Scientist: The target is gamma-glutamylcyclotransferase from Ruficoccus: MRVFVYGTLKPGGFYWPRYAEGKVTAHQPARTRGLLYHLPAGYPALTEGEGWARGTLLTLKDEAALAGFDELEGYRIGRPPEQNDYQRRKVECEDEHGNSLGPVWAYLMLPEKVREMGGIRIHADTWTGPPV

The starting antibody Fv, numbered sequentially along each chain, is: VH: EVQLQQSGPELVQPGASVKISCKTSGYTPRRRFIHWVKQSHGKSLEWIGGIDLRVGYTSYKQSFKDKATLTVDKSSSTAYMELNSLTSEDSAVYYCATTKGDYWGQGTLVTVSA VL: DILLTQSPAILSVSPGERVSFSCRASQSVGGWMHWFQQRINGSPRLLIEYVNRLASGIPSRFSGSGSGTDFTLTINSVESEDIADYYCQQSKMGRWTFGSGTKLEIK

A model of the two together, with the target as the first chain:
Amino acid sequence: MRVFVYGTLKPGGFYWPRYAEGKVTAHQPARTRGLLYHLPAGYPALTEGEGWARGTLLTLKDEAALAGFDELEGYRIGRPPEQNDYQRRKVECEDEHGNSLGPVWAYLMLPEKVREMGGIRIHADTWTGPPV
Amino acid sequence: EVQLQQSGPELVQPGASVKISCKTSGYTPRRRFIHWVKQSHGKSLEWIGGIDLRVGYTSYKQSFKDKATLTVDKSSSTAYMELNSLTSEDSAVYYCATTKGDYWGQGTLVTVSA
Amino acid sequence: DILLTQSPAILSVSPGERVSFSCRASQSVGGWMHWFQQRINGSPRLLIEYVNRLASGIPSRFSGSGSGTDFTLTINSVESEDIADYYCQQSKMGRWTFGSGTKLEIK
Repeated sequence: MRVFVYGTLKPGGFYWPRYAEGKVTAHQPARTRGLLYHLPAGYPALTEGEGWARGTLLTLKDEAALAGFDELEGYRIGRPPEQNDYQRRKVECEDEHGNSLGPVWAYLMLPEKVREMGGIRIHADTWTGPPV
Repeated sequence: EVQLQQSGPELVQPGASVKISCKTSGYTPRRRFIHWVKQSHGKSLEWIGGIDLRVGYTSYKQSFKDKATLTVDKSSSTAYMELNSLTSEDSAVYYCATTKGDYWGQGTLVTVSA
Repeated sequence: DILLTQSPAILSVSPGERVSFSCRASQSVGGWMHWFQQRINGSPRLLIEYVNRLASGIPSRFSGSGSGTDFTLTINSVESEDIADYYCQQSKMGRWTFGSGTKLEIK
């Protein structure tokens, strides 16, 4: 199970101790296509689009670790996308040198929900907090 | 409309415990925090900690780690803070607040009598 | 912990004057800086979020600026209803710190 994370689930992130520590067997820097936003509620969102988001590719120990991520991200299998906080989808991921790491899981937000939440576009490719 | 309604004032003896409630309405538990803040009379605001309403994950200021316990009852959308082993230094108004502090409870006065 | 130093402790001004409140962080807080107003016997009220974003319902005479470690709240033309304590607050890494506050008095 491999998951690209770009926010609070990155190593050193706020939720890492609860959801990832002891449940991640490997991790490396990575990037994927998309548009990155800061939500005023204090965490980021990624949408489809022409841009880049840098983060971390995590290799999870088992499906229970992935189920934990789903709980945190407000995703449920079979629930309509508009009822989820994030939608878990396969995305193409690259290392820092542009080499393919293949398709991996990532949590994306519907553009409409980003708009409703007042998302602030991050033109840099990394989320470290609100844009200045 | 988001509202945070706190429980009423408490007059307690030293060494006792008190549990303050913060009932939320209109504030969904989708990755939402409730923060707790202490304000002693005439002094500034002091962050105690916060709790994620969806998953119960807590974060505490180190000095409050052994003083305060934060919990949530998801079914009633109510956050709780328990303060133990009360002393006169714990006499204060205690507030709950939403994730970014855009909504605050009315405050709960705790008085620890000598 | 990140410490926030507010200065001065007290500002005393006449109605219509421009005033500025200073907040200095012990280390960079990026854009995670916010400002609160607290009137006597009231709960804190969010004025400015993320350095310079006016909160909902806050009059346009309030503004915020700064970056990194040095931040400023400004009231362009002080009104009598602005009598209050003002706090800066950082929220980096989900952990809050408040400054010691600045009391605004209106003469």

What does the site look like?

Colleague: The heavy chain meets target Phe14, Tyr15 and Tyr43, plus acidic Glu73 and Asp85. The light chain covers target His38, Pro40 and Pro130. All structures and binding effects here are computed predictions, not measurements.

Scientist: What does light-chain G31K do?

Colleague: Predicted binding is greatly reduced. The glycine grazes target Pro130 and Val132, and the lysine candidate cannot be placed reliably. A long, charged side chain may fit poorly there.

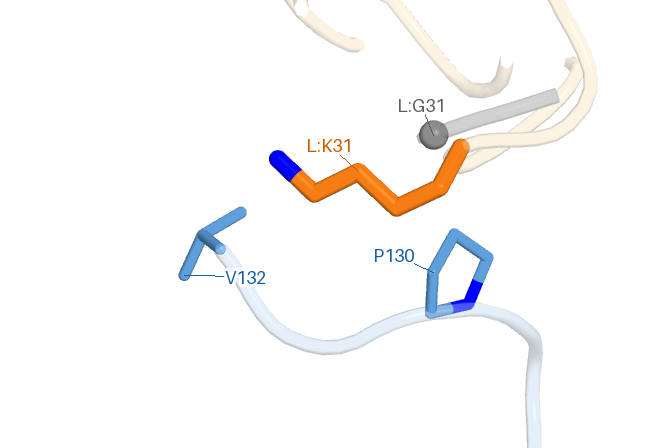
Light-chain G31K near target Pro130 and Val132, with the old side chain gray, the new orange and target residues blue. Dashes in these pictures mark polar contacts in a single prediction; only those that persist from model to model count as bonds in the text.

Scientist: And light-chain E49K/Y50M?

Colleague: They sharply reduce predicted binding, leaving no dependable pose. Light-chain Glu49 only brushes target Pro40, but its neighbour Tyr50 lies against target His38, Pro40 and Pro130, hydrogen-bonding to His38 and the Pro40 backbone. Losing that tyrosine could explain it, though so could the charge reversal.

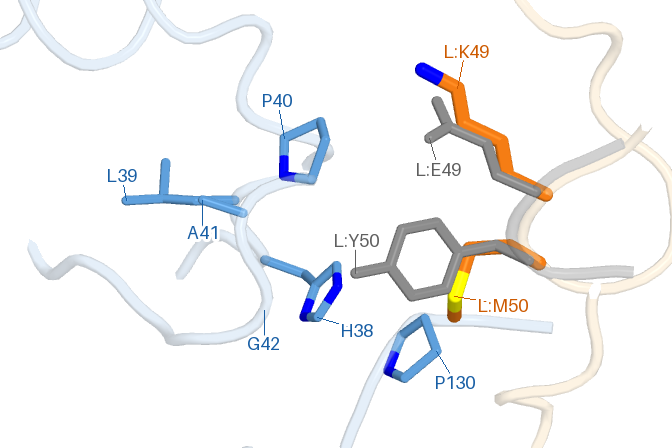
Light-chain E49K/Y50M overlaid on the parent pose, near target His38 and Pro40.

Scientist: What about heavy-chain F33N with light-chain Y50M?

Colleague: Predicted binding is again greatly reduced, and the pose is uncertain. The candidate gives up the phenylalanine against target Phe14 and the tyrosine against target His38; either loss could matter.

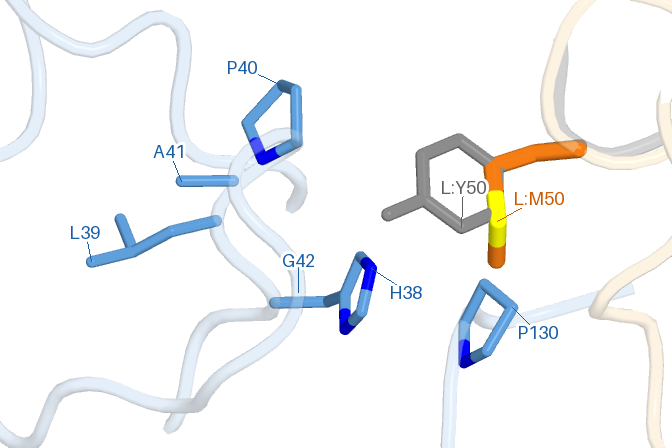
Light-chain Y50M overlaid on the parent pose, near target His38, Pro40 and Pro130.

Scientist: Light-chain W32V?

Colleague: This mutation alone greatly reduces predicted binding. The tryptophan spans target His38, Gly42, Trp127, Gly129 and Pro130. Valine yields no trustworthy pose and is probably too small to cover that surface.

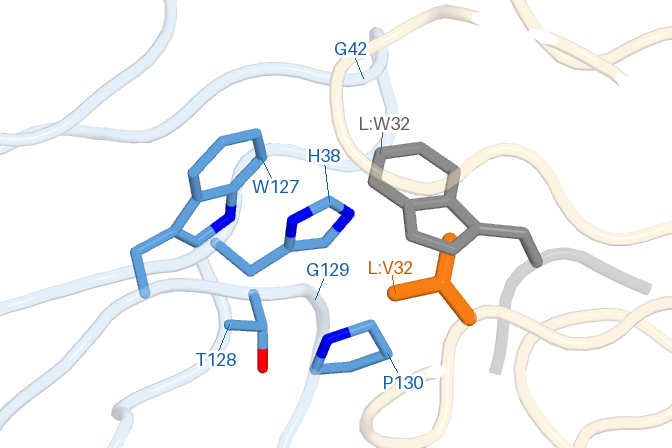
Light-chain W32V beside target His38, Trp127 and Pro130.

Scientist: How about light-chain G31A/G94A?

Colleague: Predicted binding is improved, making this the parent sequence. Where the glycines hardly reach, light-chain Ala31 rests on target Pro130 and light-chain Ala94 on target Phe14. Light-chain Met93 also gains that ring, and heavy-chain Val55 reaches target Leu72. The added methyls may fill small gaps, but neither can take sole credit.

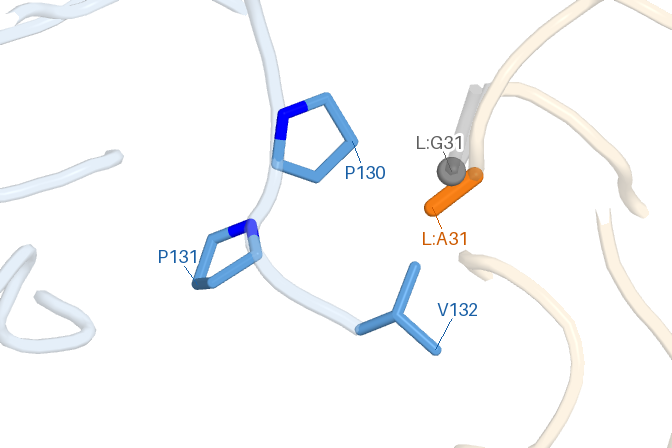
Light-chain G31A beside target Pro130 and Val132.

Scientist: Heavy-chain R30Y with light-chain W32I?

Colleague: Together they sharply reduce predicted binding. The tyrosine still touches target Asp85, but lacks arginine's salt bridge to it and the backbone hydrogen bond to target Tyr43. Of the tryptophan's partners, isoleucine keeps only target Pro130, which light-chain Ala31 no longer packs against.

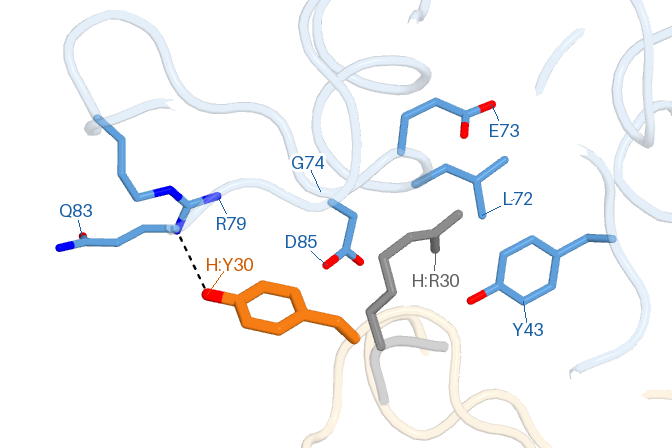
Heavy-chain R30Y near target Tyr43 and Asp85.

Scientist: What happens with heavy-chain R54I?

Colleague: Predicted binding is reduced. Arginine forms a salt bridge with target Asp85 and hydrogen-bonds to the target Leu72 backbone, whereas isoleucine merely skims target Glu71. Heavy-chain Val55, Tyr57 and Ser59 lose contacts too. This acidic patch seems to prefer a positive partner.

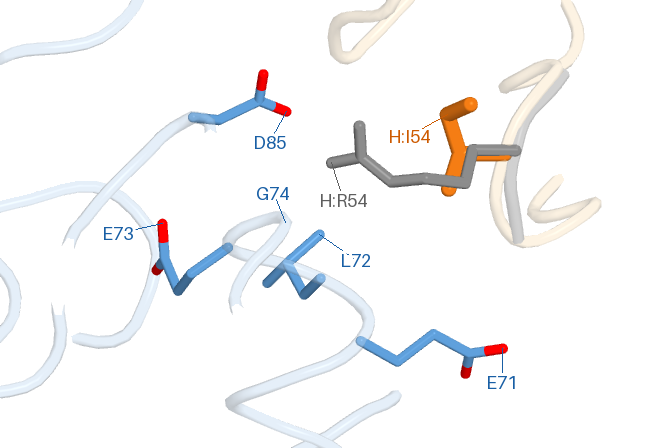
Heavy-chain R54I near target Glu71, Leu72 and Asp85.

Scientist: And heavy-chain R31Y/G56A/Y57F with light-chain Y50D?

Colleague: That set reduces predicted binding. Heavy-chain position 31 loses target Tyr43 and its salt bridge to target Glu73, though heavy-chain Arg32 picks up Tyr43. Heavy-chain Ala56 stays peripheral, while heavy-chain Phe57 keeps its packing but has no hydroxyl for the target Phe14 backbone. Light-chain Asp50 retains only target Pro130. These losses cannot be separated.

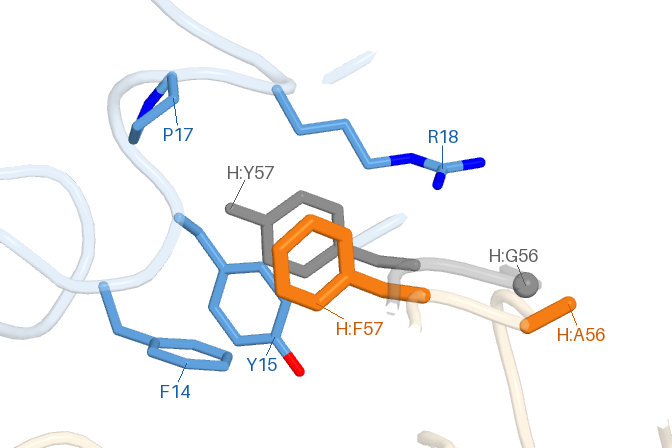
Heavy-chain G56A/Y57F beside target Phe14, Tyr15 and Arg18.

Scientist: Heavy-chain R30K?

Colleague: Predicted binding is essentially unchanged, so the parent sequence stays. Lysine touches target Asp85 without the salt bridge or the backbone hydrogen bond to target Tyr43, suggesting both are dispensable here.

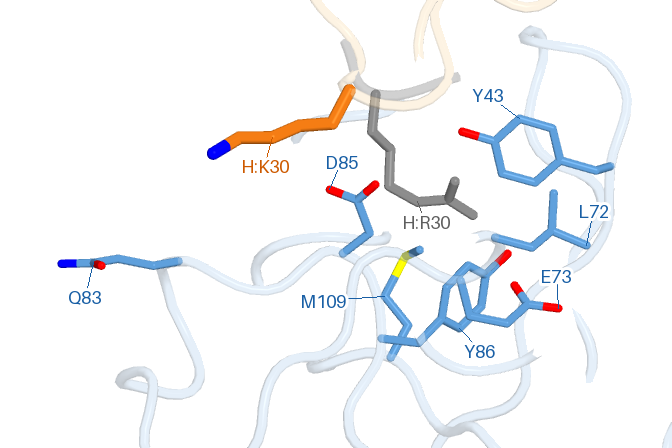
Heavy-chain R30K near target Tyr43 and Asp85.

Scientist: What about heavy-chain R30K/F33S?

Colleague: Here predicted binding is greatly reduced. Serine loses target Phe14, and heavy-chain Tyr57 loses its hydrogen bond to that residue's backbone. Since R30K alone is neutral, the missing ring is the likely cause, although the lysine now sits near positively charged target Lys113.

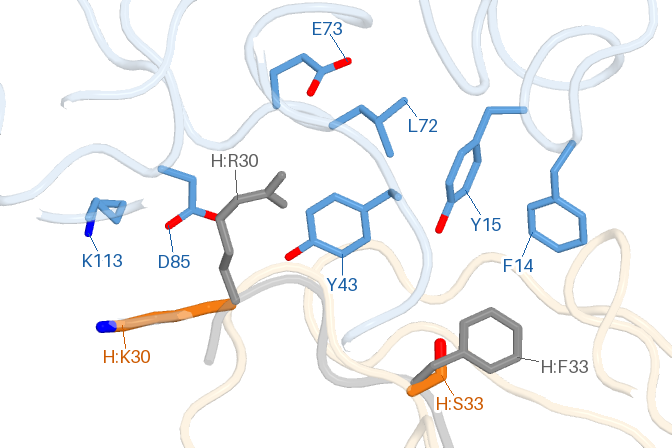
Heavy-chain R30K/F33S with target Phe14, Asp85 and Lys113.

Scientist: Light-chain A94F?

Colleague: It improves predicted binding and is carried forward. Phenylalanine keeps the contact with target Phe14 and extends to target Gly42. The broader packing apparently outweighs heavy-chain Arg30 no longer resting against target Asp85.

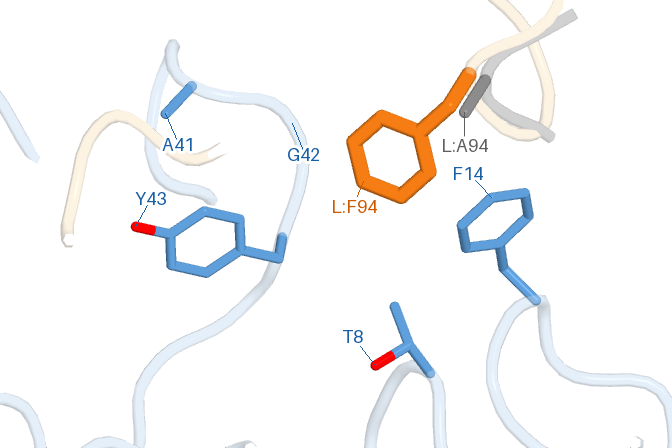
Light-chain A94F beside target Phe14 and Gly42.

Scientist: And heavy-chain P29L/R54K/K100L with light-chain A31G?

Colleague: Predicted binding is improved, giving a new parent sequence. Unlike the proline, which has no lasting contact, heavy-chain Leu29 nestles against target Tyr43, Asp85 and Met117, with a backbone hydrogen bond to Tyr43. Heavy-chain Lys54 keeps the salt bridge to target Asp85 but drops the bond to target Leu72, which heavy-chain Arg32 now packs against. Heavy-chain Leu100 retains target Pro40, and light-chain Gly31 loosens from target Pro130. Heavy-chain Arg30 sheds both its proximity to target Lys113 and a salt bridge with target Glu116. P29L plausibly contributes, but is not isolated.

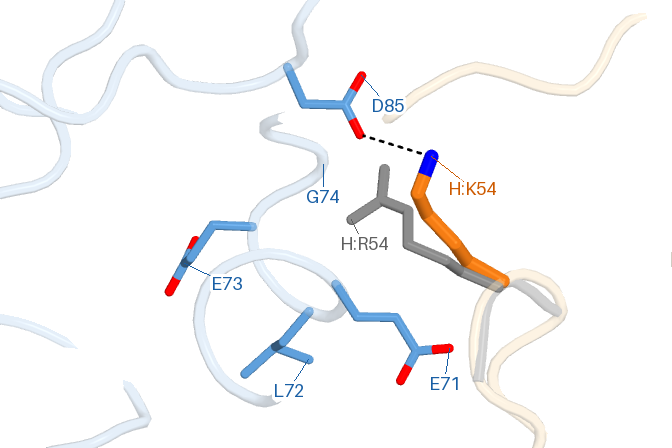
Heavy-chain R54K near target Leu72 and Asp85.

Scientist: How do heavy-chain F33N and light-chain Y50M fare on this parent sequence?

Colleague: They reduce predicted binding. Asparagine loses target Phe14 and scarcely reaches target Tyr15. Methionine lies against target Pro40, Ile120 and Pro130, but loses target His38 and tyrosine's hydrogen bonds. Its nonpolar packing apparently cannot cover the combined losses.

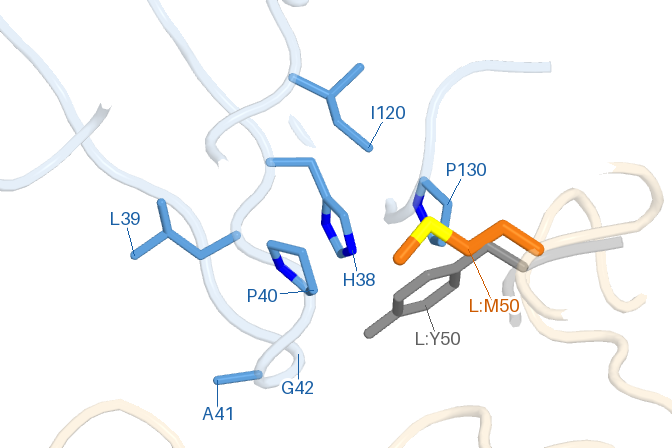
Light-chain Y50M near target His38, Pro40, Ile120 and Pro130.

Scientist: Heavy-chain R30S?

Colleague: That leaves predicted binding about the same, and it is not kept. In this parent sequence, arginine rests on target Met117 and hydrogen-bonds to its backbone. Serine only grazes target Ala41 and Met117, so arginine's contacts seem to add little.

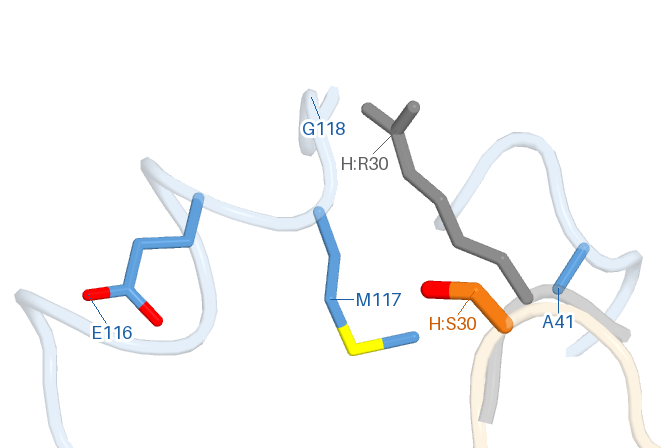
Heavy-chain R30S near target Ala41 and Met117.

Scientist: What about heavy-chain F33L/D52N/L100I with light-chain Y50T?

Colleague: A large reduction in predicted binding follows. Heavy-chain Leu33 still meets target Phe14, heavy-chain Asn52 still hydrogen-bonds to target Tyr15, and heavy-chain Ile100 shifts from target Pro40 to Ala41. Light-chain Thr50 keeps only target Pro130. Heavy-chain Arg31 gains contacts, but heavy-chain Arg32 and Val55 lose target Leu72. Y50T is a reasonable suspect, though the other mutations may share the blame.

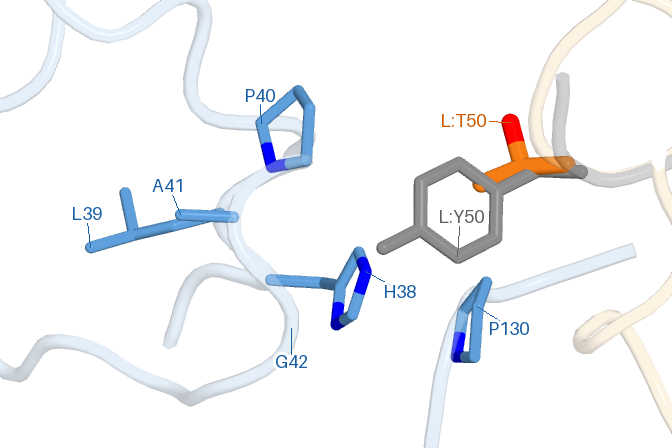
Light-chain Y50T near target His38, Pro40 and Pro130.

Scientist: And heavy-chain L29V?

Colleague: Predicted binding is practically unchanged, and leucine stays. Valine preserves the backbone hydrogen bond and the packing against target Tyr43, Asp85 and Met117, so either aliphatic side chain seems adequate.

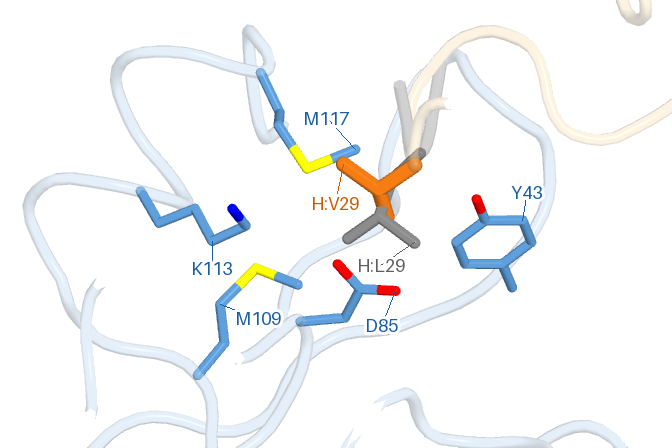
Heavy-chain L29V beside target Tyr43, Asp85 and Met117.

Scientist: Which design is best overall?

Colleague: The one carrying heavy-chain P29L/R54K/K100L and light-chain G94F relative to the start. Its predicted binding is greatly improved, and its interface is confidently modelled: VH: EVQLQQSGPELVQPGASVKISCKTSGYTLRRRFIHWVKQSHGKSLEWIGGIDLKVGYTSYKQSFKDKATLTVDKSSSTAYMELNSLTSEDSAVYYCATTLGDYWGQGTLVTVSA VL: DILLTQSPAILSVSPGERVSFSCRASQSVGGWMHWFQQRINGSPRLLIEYVNRLASGIPSRFSGSGSGTDFTLTINSVESEDIADYYCQQSKMFRWTFGSGTKLEIK

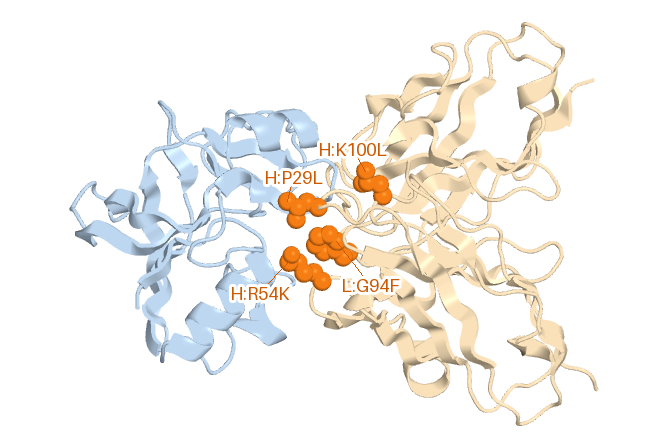
The final complex, with the target pale blue, the binder pale orange and side chains differing from the start as orange spheres.

Scientist: So what does this target want from a binder?

Colleague: The predictions favor aromatic coverage of two patches. Light-chain Trp32 and hydrogen-bonding Tyr50 cover the region around target His38 and Pro130, while heavy-chain Phe33 and Tyr57 join light-chain Phe94 around target Phe14. They also favor a positive side chain at heavy-chain 54 facing target Asp85, and probably leucine or valine at heavy-chain 29 against target Tyr43. Heavy-chain 30 tolerates lysine or serine. They argue for keeping light-chain 31 small, and against making heavy-chain 54 nonpolar or stripping the rings from heavy-chain 33 and light-chain 32 and 50.